Researcher: The target is a DUF2867 domain-containing protein from Ideonella: MKAVAAPLPEAALLRAYAERGALVDCWALTLPHSLDLTDYLLGFAHSWLFRLERRLLGWAGHPTTASDVQALAMGSAQQFALWRVEARVRDQLLMAVQGERIRSWWMVERLPQGGTRLLFGSALLPRAGTSRWRRFGLAGLLVGLHHAYARALLRAAAARLGRAPGA

The starting design is a 79-residue minibinder: DEDEELTEEEIAAKIAATELATRILNAADRMAKHVRETGAFDDIASEMPDDTGFSREEIIYITALHLVLMILYNYFDDD

Where do they meet?

Modeller: Mainly along target helices. The binder's second helix lies against target Trp48, Arg51, Leu52 and Arg55. Its third runs past target Tyr149 toward the loop around Gly99, while its first touches target Trp59. All structures and effects discussed here are computed predictions, unverified by measurement.

Researcher: What does F41L+T63F do to the starting design?

Modeller: It is predicted to be harmful. Binder Leu41 loses the phenylalanine's contacts with target Trp48 and Leu52. In the third helix, Phe63 reaches target Leu49 but gives up Glu53 and Leu56. Either mutation could be responsible.

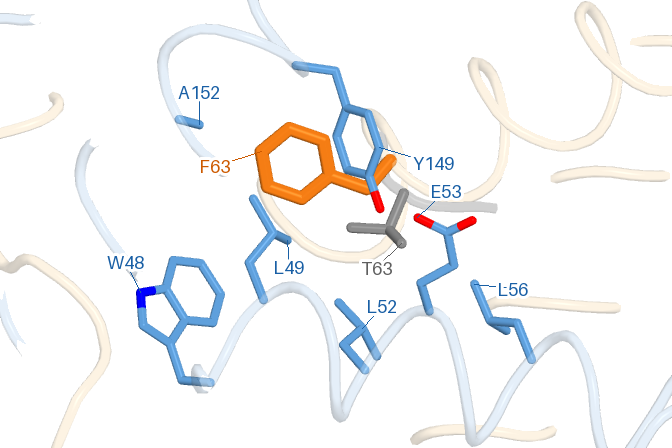
T63F is shown near target Leu49, Leu52 and Tyr149, with the old side chain gray, the new one orange and target residues blue. In every panel, a dashed line is a polar contact in that particular model; the discussion ignores those that don't recur across predictions.

Researcher: And T63S?

Modeller: Predicted binding is improved, making this design the baseline. Binder Ser63 lets go of target Glu53 and Leu56, stays against Leu52 and Tyr149, and gains a hydrogen bond to Tyr149. In this setting, the smaller side chain may position its hydroxyl better.

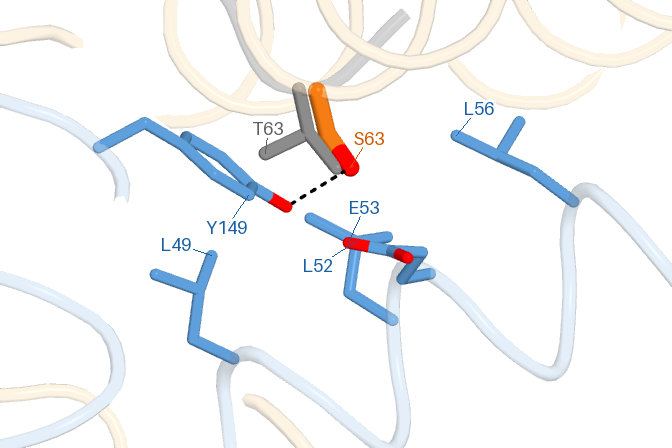
T63S is shown beside target Leu52 and Tyr149.

Researcher: What about R23V+R30K in the first helix?

Modeller: Predicted binding is reduced. Binder Arg23 donates a hydrogen bond to the backbone of target Ala60, which valine's side chain cannot do. Binder Arg30 rests on target Trp59, whereas lysine finds no lasting partner. Both losses may matter.

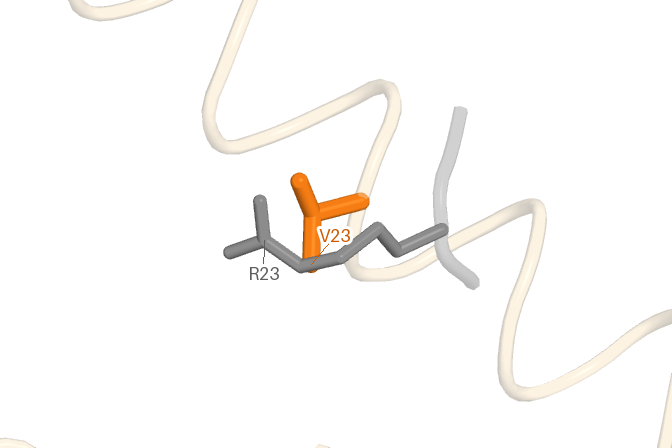
R23V is shown with the old binder overlaid on the new pose.

Researcher: How does H66S fare?

Modeller: It is predicted to be very harmful. Binder His66, midway along the third helix, hydrogen-bonds to target His146 and lies against both that residue and Tyr149. Serine keeps only the Tyr149 contact, probably because it is too short to span the two.

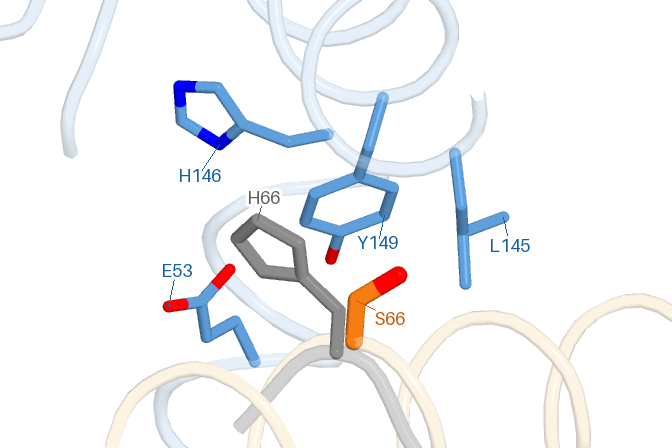
H66S is shown with target Leu145, His146 and Tyr149.

Researcher: What comes of M31I+I44L+E47D+Y75N?

Modeller: Predicted binding is sharply reduced. Binder positions 31 and 44 both lose target Arg55, and 44 also loses Trp48. Binder Asp47 keeps the salt bridge to target Arg51 but not those to Arg160 and Arg163. Binder Asn75 lacks the tyrosine's hydrogen bonds to target Gln98 and Gly99. No single mutation can be blamed.

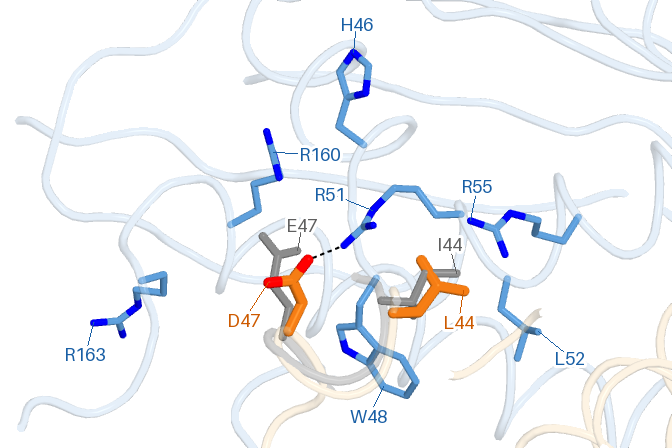
I44L and E47D are shown among target Trp48, Arg51, Arg55, Arg160 and Arg163.

Researcher: And I59V?

Modeller: It is predicted to be harmless, though it is not carried forward. Either side chain at this third-helix position touches target Trp48, so isoleucine's extra carbon seems dispensable.

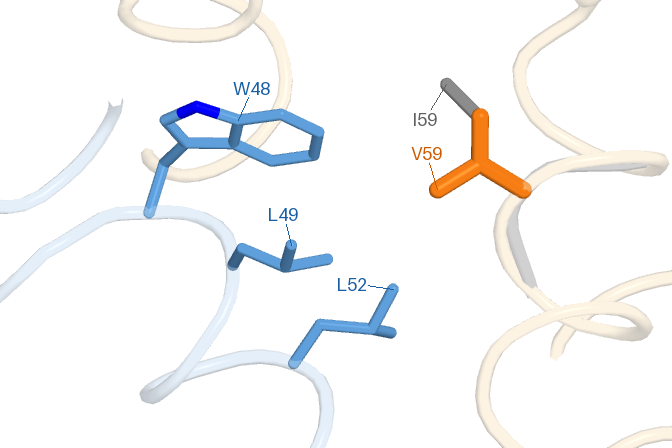
I59V is shown near target Trp48, Leu49 and Leu52.

Researcher: What does A28S+D42E do?

Modeller: Predicted binding is essentially unchanged, and the baseline stays. Binder position 28 only grazes target Leu56 as alanine or serine, and neither acid at 42 has a stable target partner.

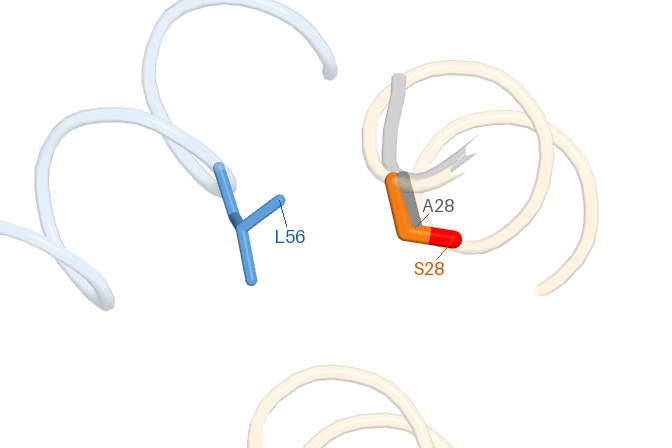
A28S is shown next to target Leu56.

Researcher: How about A27E+L67A?

Modeller: That pair is predicted to be harmful. Binder Glu27 loses alanine's contact with target Trp59. Binder Leu67 sits against target Glu53, Leu56 and Leu57, while alanine hardly reaches the leucines, and the binder shifts. Poorer filling of this hydrophobic patch is a plausible cause, but the added charge could contribute.

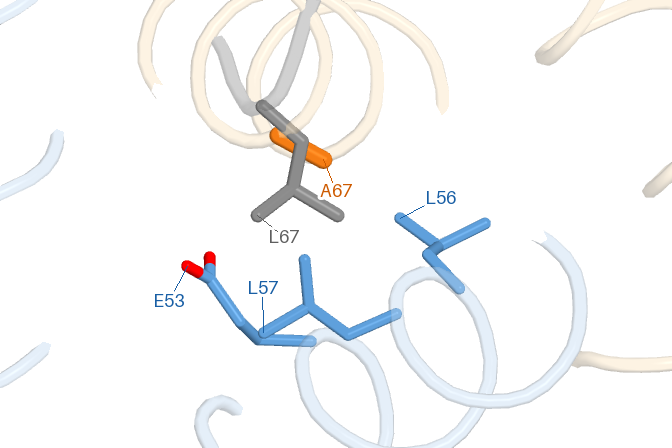
L67A is shown facing target Glu53, Leu56 and Leu57.

Researcher: What happens with E47D+N74Q?

Modeller: The pair is predicted to be helpful and joins the baseline. Late in the third helix, Gln74 keeps hydrogen bonds to the backbone of target Glu100 and Arg101, loses one to Gln98, and adds packing against Gln98 and Arg101. The longer amide may fit this loop better. Binder Asp47 here retains the salt bridges to target Arg51, Arg160 and Arg163. Neither mutation is isolated, so the credit belongs to the pair.

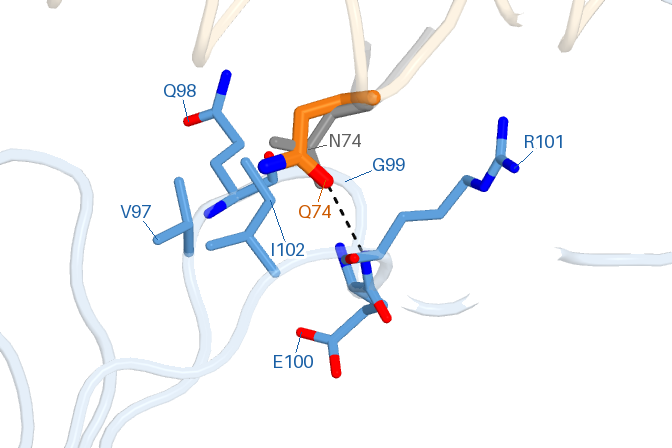
N74Q is shown along target residues Val97 to Ile102.

Researcher: And A64R+L67V+L69A+D78G?

Modeller: Predicted binding is greatly reduced, and the binder cannot be placed reliably. In the baseline, binder Ala64 skims target Leu56, Leu67 covers target Leu56 and Leu57, Leu69 meets target Leu141, Leu142 and Leu145, and Asp78 hydrogen-bonds to target Ser131 and Ala139. Shrinking the leucines while adding a bulky charge might undermine the hydrophobic face, but the new contacts are unknown.

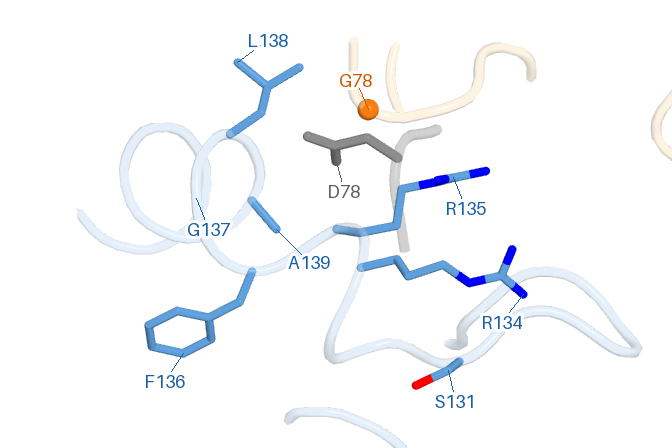
D78G is shown with target Ser131, Arg134 and Ala139.

Researcher: What is the effect of D43E+D79N?

Modeller: It is predicted to be strongly harmful. Binder Glu43 keeps the salt bridge to target Arg55 but loses a backbone hydrogen bond to Arg51. At the binder's tip, neutral Asn79 gives up the salt bridge to target Arg101. The binder also shifts, losing first-helix contacts with target Ala60 and Leu82, which may add to the cost.

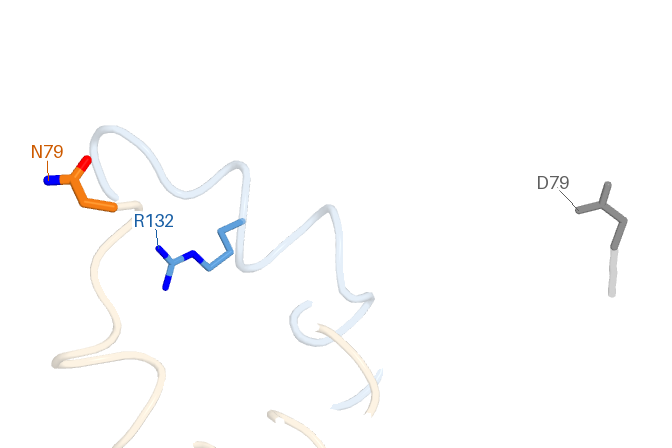
D79N is shown near target Arg132, with the old binder overlaid on the new pose.

Researcher: What about R23I+D47Y+L69Y+Y73W?

Modeller: Predicted binding is much reduced, with no dependable arrangement of the complex. The mutations remove the binder side chains that bond to target Ala60 and the arginines around Arg51. They also enlarge binder Leu69 and Tyr73, the latter normally nestled among target Ile102, Leu124 and Leu142 and hydrogen-bonded to the Leu125 backbone. Crowding and lost polar partners are both possible causes.

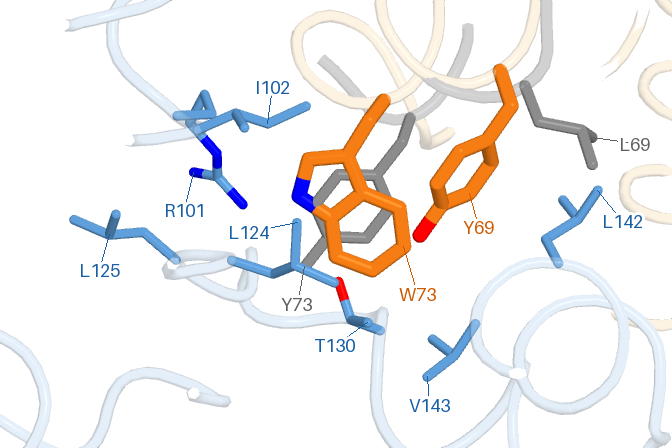
Y73W and L69Y are shown near target Ile102, Leu124, Leu125 and Leu142.

Researcher: How does D43E+A45F+I59V+D79N fare?

Modeller: Predicted binding is improved, and this design becomes the baseline. In the second helix, Phe45 reaches target Leu52, where alanine has no lasting contact. Binder Glu43 keeps its bonds to target Arg51 and Arg55, Val59 stays on target Trp48, and Asn79 loses the bridge to target Arg101. Since D43E+D79N alone is predicted to be strongly harmful, A45F+I59V appears to compensate. The new aromatic contact is a plausible reason, though A45F is not isolated.

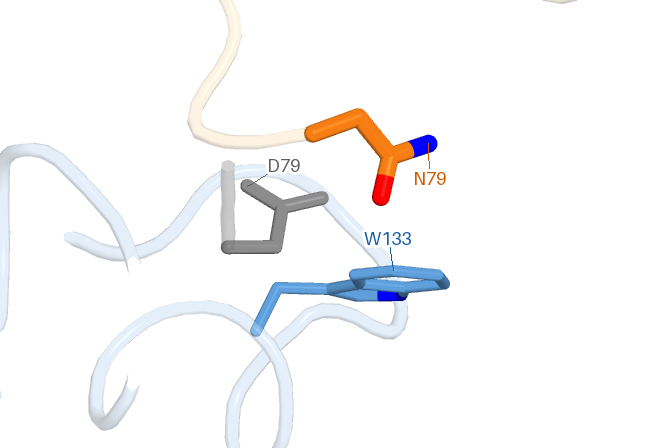
D79N is shown near target Trp133, with the old binder overlaid on the new pose.

Researcher: And T52S+S63T?

Modeller: The pair is predicted to be harmless, and the baseline stands. Binder loop position 52 has no firm target contact either way. Binder Thr63 trades the hydrogen bond to target Tyr149 for contacts with Glu53 and Leu56. Serine's earlier advantage may therefore depend on the surrounding sequence.

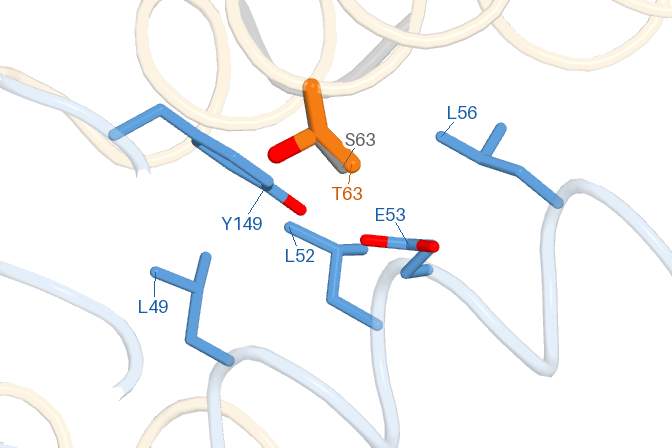
S63T is shown with target Leu52, Glu53, Leu56 and Tyr149.

Researcher: What does L20F+R30D+F45L+M48A do?

Modeller: Predicted binding is reduced. Binder Phe20 adds target Ala60 and His62 to the existing Leu82 contact, but binder Asp30 scarcely reaches target Trp59, where arginine rests. Binder Leu45 touches target Trp48 instead of Leu52, and binder Ala48 still meets that tryptophan with a smaller side chain. The losses may outweigh the added packing, but their shares are unclear.

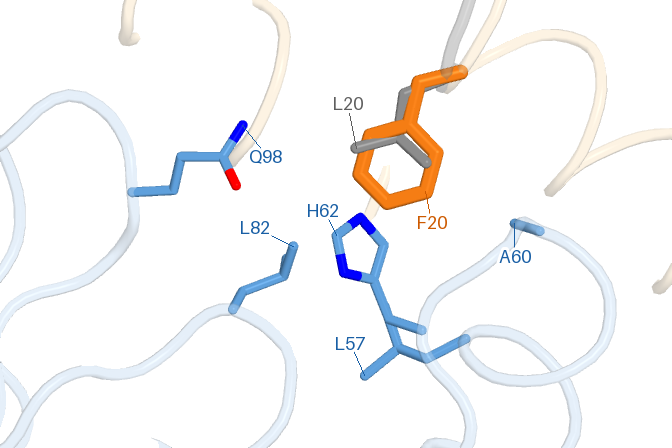
L20F is shown near target Ala60, His62 and Leu82.

Researcher: How about F76E?

Modeller: Predicted binding is about unchanged, so the mutation is not kept. In the binder's tail, Phe76 only brushes target Arg127, while Glu76 hydrogen-bonds to it through the backbone and touches target Leu138. Binder Tyr75 meanwhile loses its bond to target Gly99, perhaps offsetting the gain.

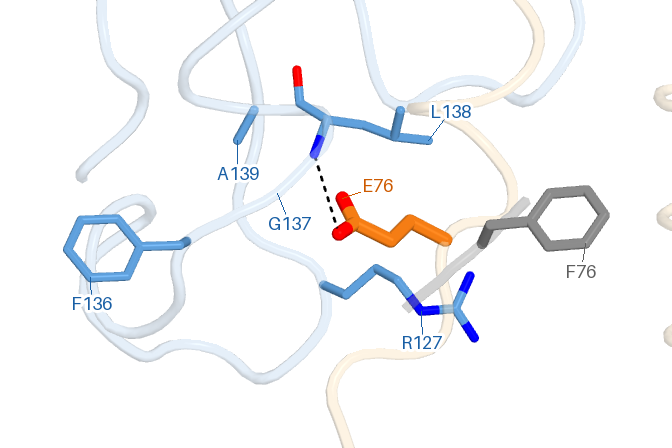
F76E is shown with target Arg127 and Leu138.

Researcher: Which design is best overall?

Modeller: The one carrying D43E+A45F+E47D+I59V+T63S+N74Q+D79N. Its predicted binding is greatly improved over the start, and its interface is modelled with confidence. Its sequence is: DEDEELTEEEIAAKIAATELATRILNAADRMAKHVRETGAFDEIFSDMPDDTGFSREEVIYISALHLVLMILYQYFDDN

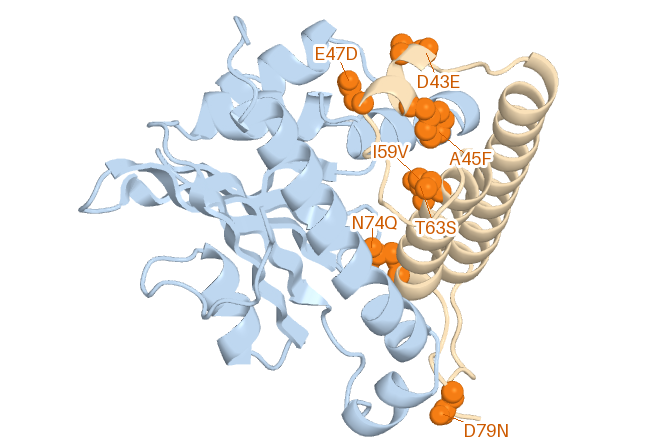
The final complex is shown with the target pale blue, the binder pale orange and side chains that differ from the start as orange spheres.

Researcher: What does this target want from a binder?

Modeller: The predictions favor a closely fitted third helix. The clearest case is histidine at binder position 66, against target His146 and Tyr149. Position 63 suits a small hydroxyl side chain, and 59 accepts isoleucine or valine. Less directly, combined mutations support leucines at 67 and 69 against the target's leucine patches, tyrosines at 73 and 75, and glutamine at 74 along the target's Gly99 loop.

Elsewhere, they favor acids at binder positions 43 and 47 facing the target's arginines, with binder Ile44 and Phe45 covering the patch formed by target Trp48 and Leu52. Arginines at binder positions 23 and 30 suit target Ala60 and Trp59.

They argue against shortening binder His66 to serine, and against combinations that shrink the contacting leucines, put larger aromatics at 63, 69 or 73, or strip away those charged side chains. Even conservative mutations such as D43E+D79N need judging together with the rest of the design.